# Designing a minibinder for NinB

The target is the NinB protein.

Target sequence: MNERKFRCQVSNQRPLFENLYKNIVPELLAAHGDLEITIRPYKAKRSYEQNRRLWSLYSQIAEQVWLDGRRYDADTWHEYFKQQFIGCDERVLPSGEIQKIGLSTTKLNTQQMADYQTRIEAWAAEQGVIFEY

Starting binder: SKREQRDRLLRKLARELSISGLNADFEGGRLVIVVDGKEIPSPDELTPAQRAIYDRVYAEFAPQFDEVERQ

The predicted pose of the binder on its target:
């Protein structure tokens, strides 16, 4: 028996619970007996296509943006943008130097990732980057 | 240095995992993988399908990690 999973949103709350009450739960009770119902906050899975898009943005910035006669690779831009648009932690190295560490993109949900990429695109446009999609 | 070389490899590994279908990134010298909103402590926590992705990608990096550790 597979679990039945539904996304409850403000926009669908009433029809979702009406369908559960009228159709789904009675069917499952008849087939299986007592049920366990779990309700928890919805967490959207990150789009596979968003990850590929992100790395394409970094690669195009790496190719087109020159700072003081130098270009930087995609990994460097990844760290830079995480620190600028997501946030960073700081740690003190044995030398006494403070090192900033960009917060992981794995913490972003789908909408937050879309917003992050939009910020990168806006910044890159100011640098004269022409993106190919 | 050995640490810098390892970090560069971890960044590349995280990138390749990310574009191959895992929610992965590099953070502070380590590889982070998140499954169902929760960071996993090791690849042993991956489903068989996710583990297959990880193993396929990691195999491309394993000789390079061995090289760094040998130094």
């Amino acid at each position: 028996m597979n679990e039945r999973k539904f996304r409850c949103q403000v926009s669908n709350q009433r029809p979702l619970f009406e369908n559960l009450y009228k159709n789904i739960v009675p069917e499952l009770l008849a087939a299986h007996g007592d049920l366990e119902i779990t309700i928890r906050p919805y967490k959207a899975k990150r789009s596979y296509e968003q990850n590929r898009r992100l790395w394409s943005l970094y690669s195009q910035i790496a190719e087109q943006v020159w700072l003081d006669g130098r270009r930087y690779d995609a990994d460097t831009w990844h760290e830079y943008f995480k620190q600028q648009f997501i946030g960073c932690d700081e740690r003190v190295l044995p030398s006494g130097e403070i090192q900033k560490i960009g917060l992981s993109t794995t913490k972003l949900n789908t909408q937050q990732m879309a917003d992050y990429q939009t910020r990168i695109e806006a910044w890159a446009a100011e640098q004269g980057v022409i993106f190919e999609y | 240095s050995k640490r810098e070389q390892r970090d560069r490899l971890l960044r590349k590994l995280a990138r390749e995992l990310s574009i191959s279908g895992l929610n992965a990134d590099f953070e502070g010298g380590r590889l982070v993988i998140v499954v169902d909103g929760k960071e996993i402590p090791s690849p042993d926590e991956l489903t068989p399908a996710q583990r297959a992705i990880y193993d396929r990608v990691y195999a491309e990096f394993a000789p390079q990690f061995d090289e760094v550790e040998r130094q």

All structures and binding effects described here come from computation, not experiment.

## The first strand and first helix

Scoring N23A suggests poorer binding than the starting design, which remains the reference until a swap improves on it. On the binder's first strand, Asn23 rests against target Thr106 and hydrogen-bonds to its backbone. Alanine only grazes target Asn51 and Thr106, and is probably too short to cover this spot.

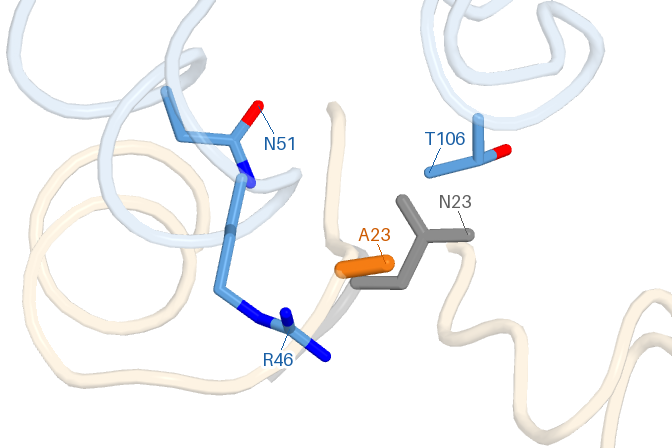
N23A beside target Arg46, Asn51 and Thr106, with the old side chain gray, the new one orange and target residues blue. Throughout, dashed lines are the polar contacts of just the one model drawn; the text counts only contacts that most of the models share.

When R15W is applied, binding should weaken. Arg15, on the binder's first helix, lies against target Trp55 and hydrogen-bonds to target Ser59. With tryptophan there is no reliable pose; a rigid ring may be unable to follow arginine's flexible path.

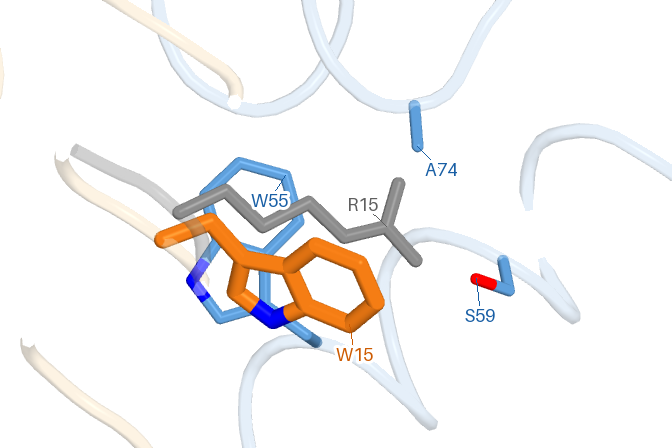
R15W with target Trp55, Ser59 and Ala74.

Consider I19K, which is predicted to hurt binding. On the same helix, Ile19 touches target Arg52 and Trp55. Lysine keeps only Trp55, and binder Ser18 loses its backbone hydrogen bond to target Asn51. A positive charge is plausibly unwelcome beside the target's arginine.

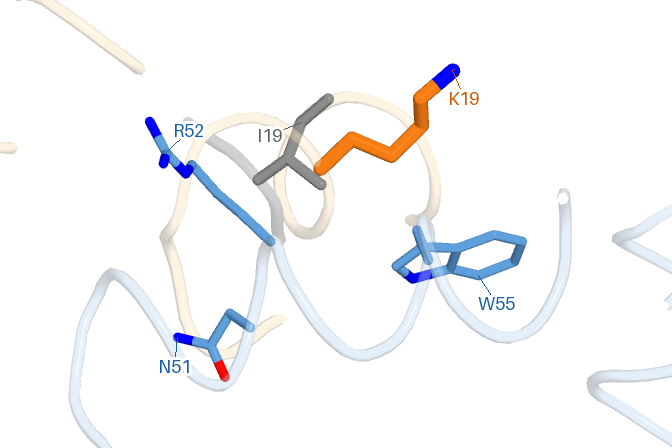
I19K with target Asn51, Arg52 and Trp55.

Scoring E27K suggests much poorer binding. Glu27, on the binder's first strand, touches target Ser104 and forms a salt bridge with target Lys107, though it also sits near the target's negative Asp89. The lysine design cannot be placed with confidence. Repulsion from Lys107 is one possible cause.

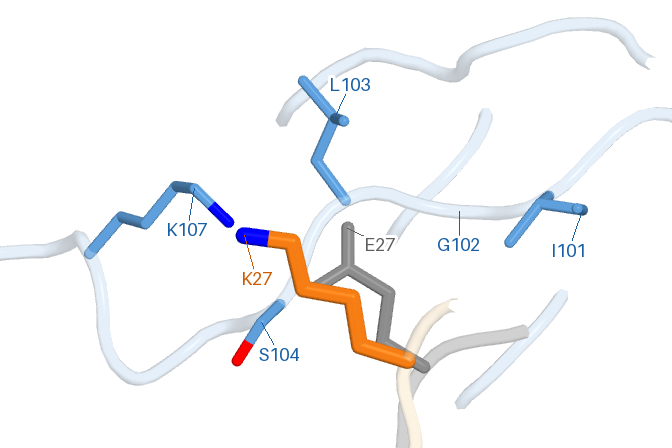
E27K laid onto the reference pose, with target Ile101, Ser104 and Lys107.

With E27F applied, binding should stay about the same, so the reference keeps Glu27. Phenylalanine gives up the salt bridge but lies along target Ile101, Gly102, Leu103 and Ser104. Broader packing and relief from the like charge of target Asp89 may offset the loss, so a negative charge appears dispensable here.

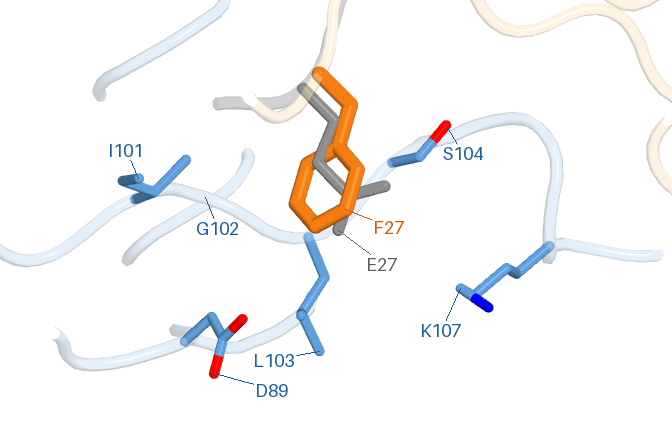
E27F with target Asp89, Ile101 through Ser104, and Lys107.

Take S18L, on the first helix: it is predicted to hurt binding. Serine's backbone hydrogen-bonds to target Asn51, whereas leucine's bonds to target Tyr48, and the leucine presses against Tyr48, Asn51, Arg52 and Trp55. The pose shifts, however, and binder Ile19 loses its hold on target Arg52 and Trp55, while binder Asn23 loses its bond to target Thr106. The new contacts seem not to repay those displaced.

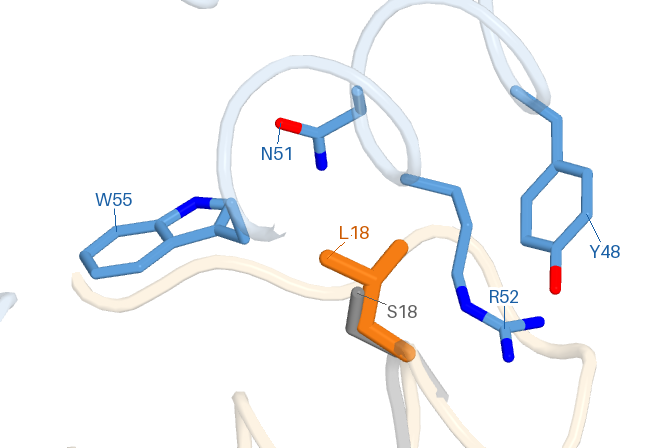
S18L with the old binder laid onto the new pose, beside target Tyr48, Asn51, Arg52 and Trp55.

Scoring I19V suggests essentially unchanged binding, and the swap is not kept. Valine, one carbon smaller, retains target Arg52 but no longer reaches target Trp55. Alongside the lysine result, this suggests that nonpolar character matters more here than exact size.

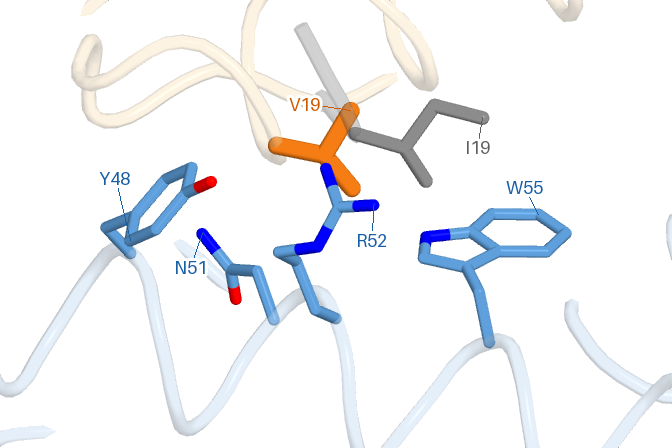
I19V with target Tyr48, Asn51, Arg52 and Trp55.

When D25W is applied, binding should weaken sharply. From the binder's first strand, Asp25 forms a salt bridge with target Lys82 and hydrogen-bonds to target His78 and to both the side chain and backbone of target Thr105. Tryptophan yields no dependable pose, probably because a bulky neutral ring cannot replace a compact carboxylate among these partners.

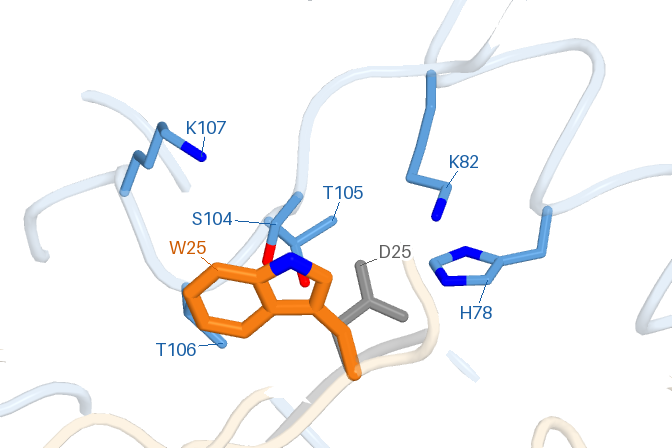
D25W laid onto the reference pose, with target His78, Lys82 and Thr105.

Turning to N23Y, the prediction is weaker binding. Tyrosine still touches target Thr106, but trades asparagine's hydrogen bond for one to the backbone of target Leu108. These contacts do not readily explain the decline.

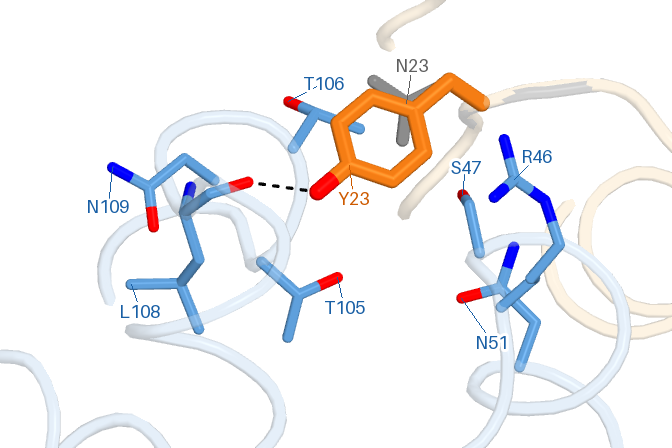
N23Y with target Arg46, Asn51, Thr106 and Leu108.

## The loops flanking the first strand

Scoring G21L suggests little change in binding, so glycine stays. Binder Gly21 only skims target Tyr48. Leucine settles against that ring and adds a backbone hydrogen bond to target Lys43. Why the added contacts bring no benefit is unclear.

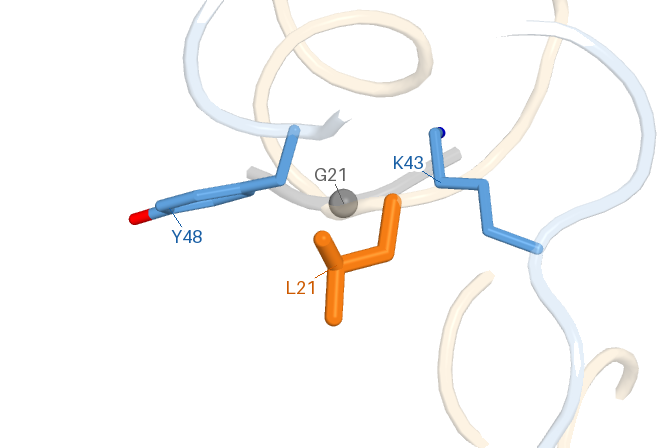
G21L with target Lys43 and Tyr48.

When G28L is applied, binding should weaken. Binder Gly28, just past the strand, lightly brushes target Arg91 and Ile101, and leucine makes fuller contact with Ile101. Glycine can adopt backbone angles that strain other residues, and this loop may need that freedom.

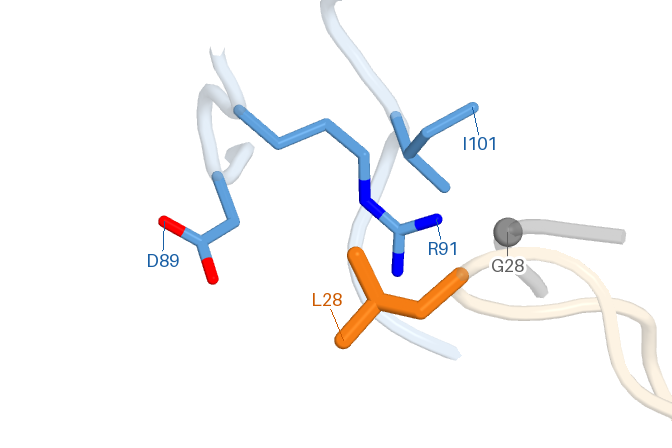
G28L with target Asp89, Arg91 and Ile101.

## Along the first strand

Consider N23M. It is predicted to help binding and becomes the reference. Methionine gives up the hydrogen bond to target Thr106 but still leans on that residue, and binder Asp25 gains packing against target Thr105. A flexible, nonpolar chain may fit where alanine is too small and tyrosine too bulky.

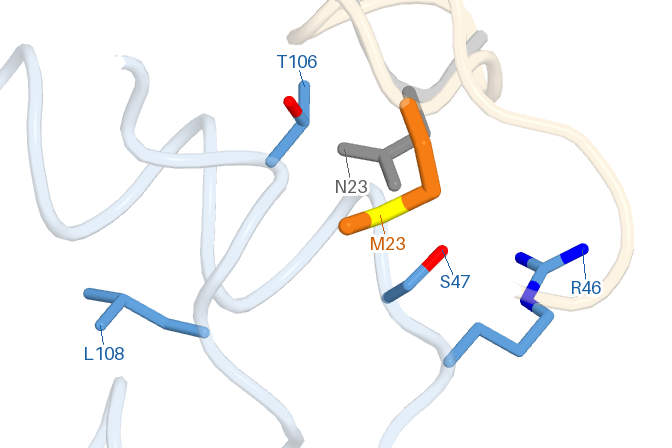
N23M with target Arg46, Ser47, Thr106 and Leu108.

Scoring A24I on this new reference suggests far poorer binding. Binder Ala24 hardly meets target Thr106, yet isoleucine leaves the pose unresolved. The larger, branched side chain might crowd the binder's own fold or displace the strand.

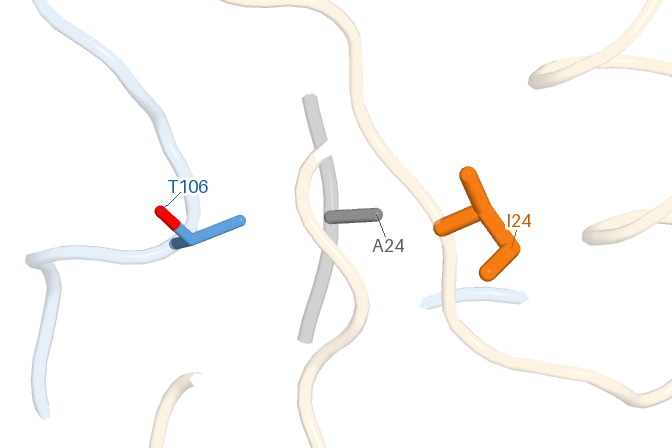
A24I with target Thr106.

When F26W is applied, binding should strengthen, and the swap joins N23M in the reference. Binder Phe26 offers only a backbone hydrogen bond to target Lys82. Tryptophan keeps it, nestles against target Trp55, Asp75 and His78, and hydrogen-bonds to target Glu79. Its larger ring, which carries an NH donor, seems suited to this partly aromatic, partly acidic patch. Binder Glu27 and Val32 also gain contacts with target Ser104.

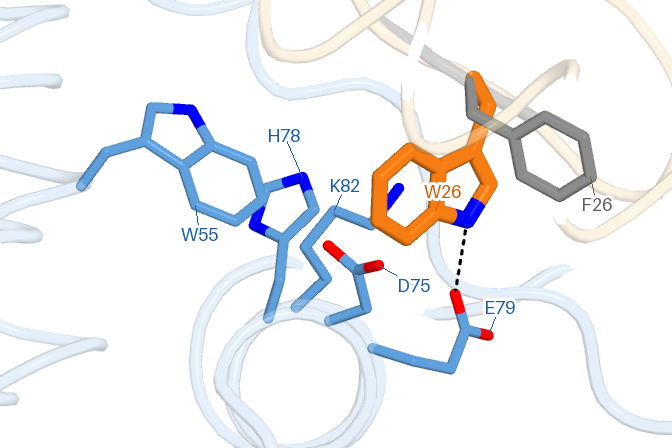
F26W with target Trp55, Asp75, His78, Glu79 and Lys82.

## The first helix, loops and second strand

Take R15L: it is predicted to hurt binding badly. In the current reference, binder Arg15 lies against target Trp55 and forms a salt bridge with target Asp75. Leucine preserves the ring contact but cannot pair with the acid. Since tryptophan also fares poorly here, arginine's charge and reach probably both matter.

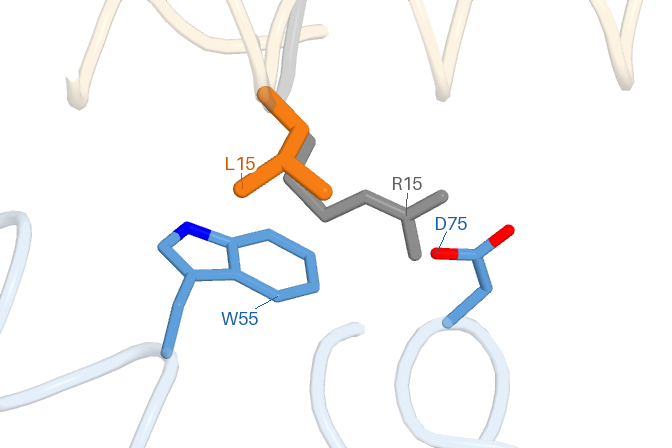
R15L with target Trp55 and Asp75.

Scoring G28V suggests much poorer binding. Valine meets target Ile101 more fully than glycine does, but binder Asp25 loses packing against target His78 and Ser104, and binder Glu27 against target Leu103. As with leucine, a side chain may strain this loop, here apparently disturbing the adjoining strand.

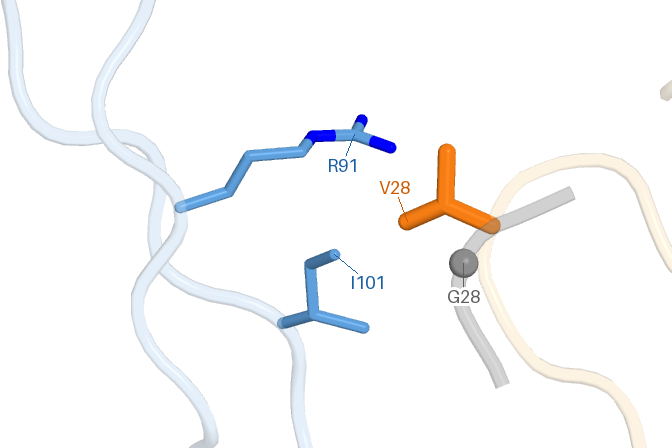
G28V with target Arg91 and Ile101.

With V32Q applied, binding should weaken greatly. Val32, on the binder's second strand, sits against target Ser104. Glutamine hydrogen-bonds to that serine instead, and binder Asp25 loses its own contact with it. The new bond may not repay the lost packing and the cost of stripping water from an amide.

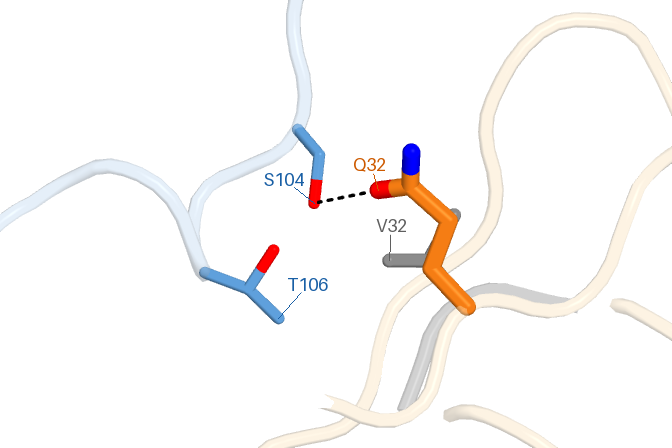
V32Q with target Ser104 and Thr106.

Consider P41S. It is predicted to help binding and is carried forward. Neither proline nor serine at this binder loop position makes lasting contact with the target, so the contacts offer no explanation. An indirect effect through the loop's shape is possible.

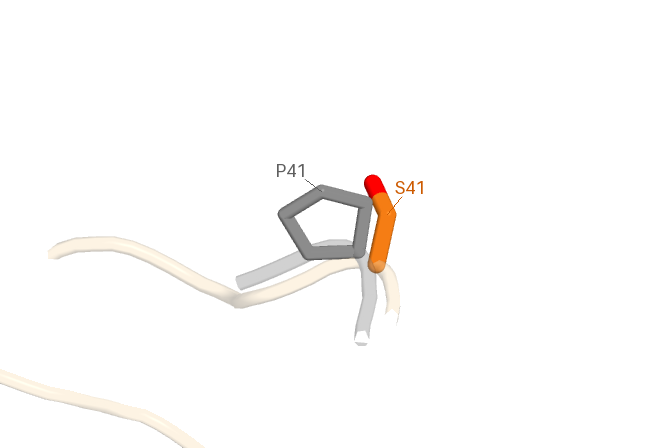
P41S, with no target residue close enough to draw.

## What NinB wants from a binder

The best design combines N23M, F26W and P41S. It is predicted to bind far better than the start, with a confidently modelled interface.

Final binder: SKREQRDRLLRKLARELSISGLMADWEGGRLVIVVDGKEISSPDELTPAQRAIYDRVYAEFAPQFDEVERQ

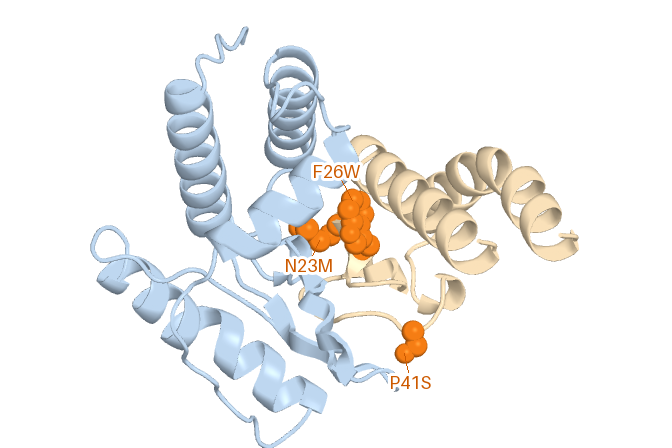
The final complex, with the target pale blue, the binder pale orange and side chains that differ from the start as orange spheres.

The predictions favor an interface carried by the binder's first strand. Position 23 suits a flexible, nonpolar methionine against target Arg46 and Thr106. Position 25 calls for a compact acid among target His78, Lys82 and Thr105, and position 26 for a tryptophan reaching target Trp55 and Glu79.

On the binder's first helix, they favor arginine at 15, near target Trp55 and Asp75, and isoleucine or valine at 19, against target Arg52. On the second strand, binder Val32 covers target Ser104, while binder Val34, never varied, touches target Thr106. Serine is preferred to proline at binder position 41.

The predictions argue against enlarging binder Ser18, Ala24 or Gly28, placing lysine at 19 or 27, or putting glutamine at 32. Added contacts appear most useful when they leave the existing ones intact.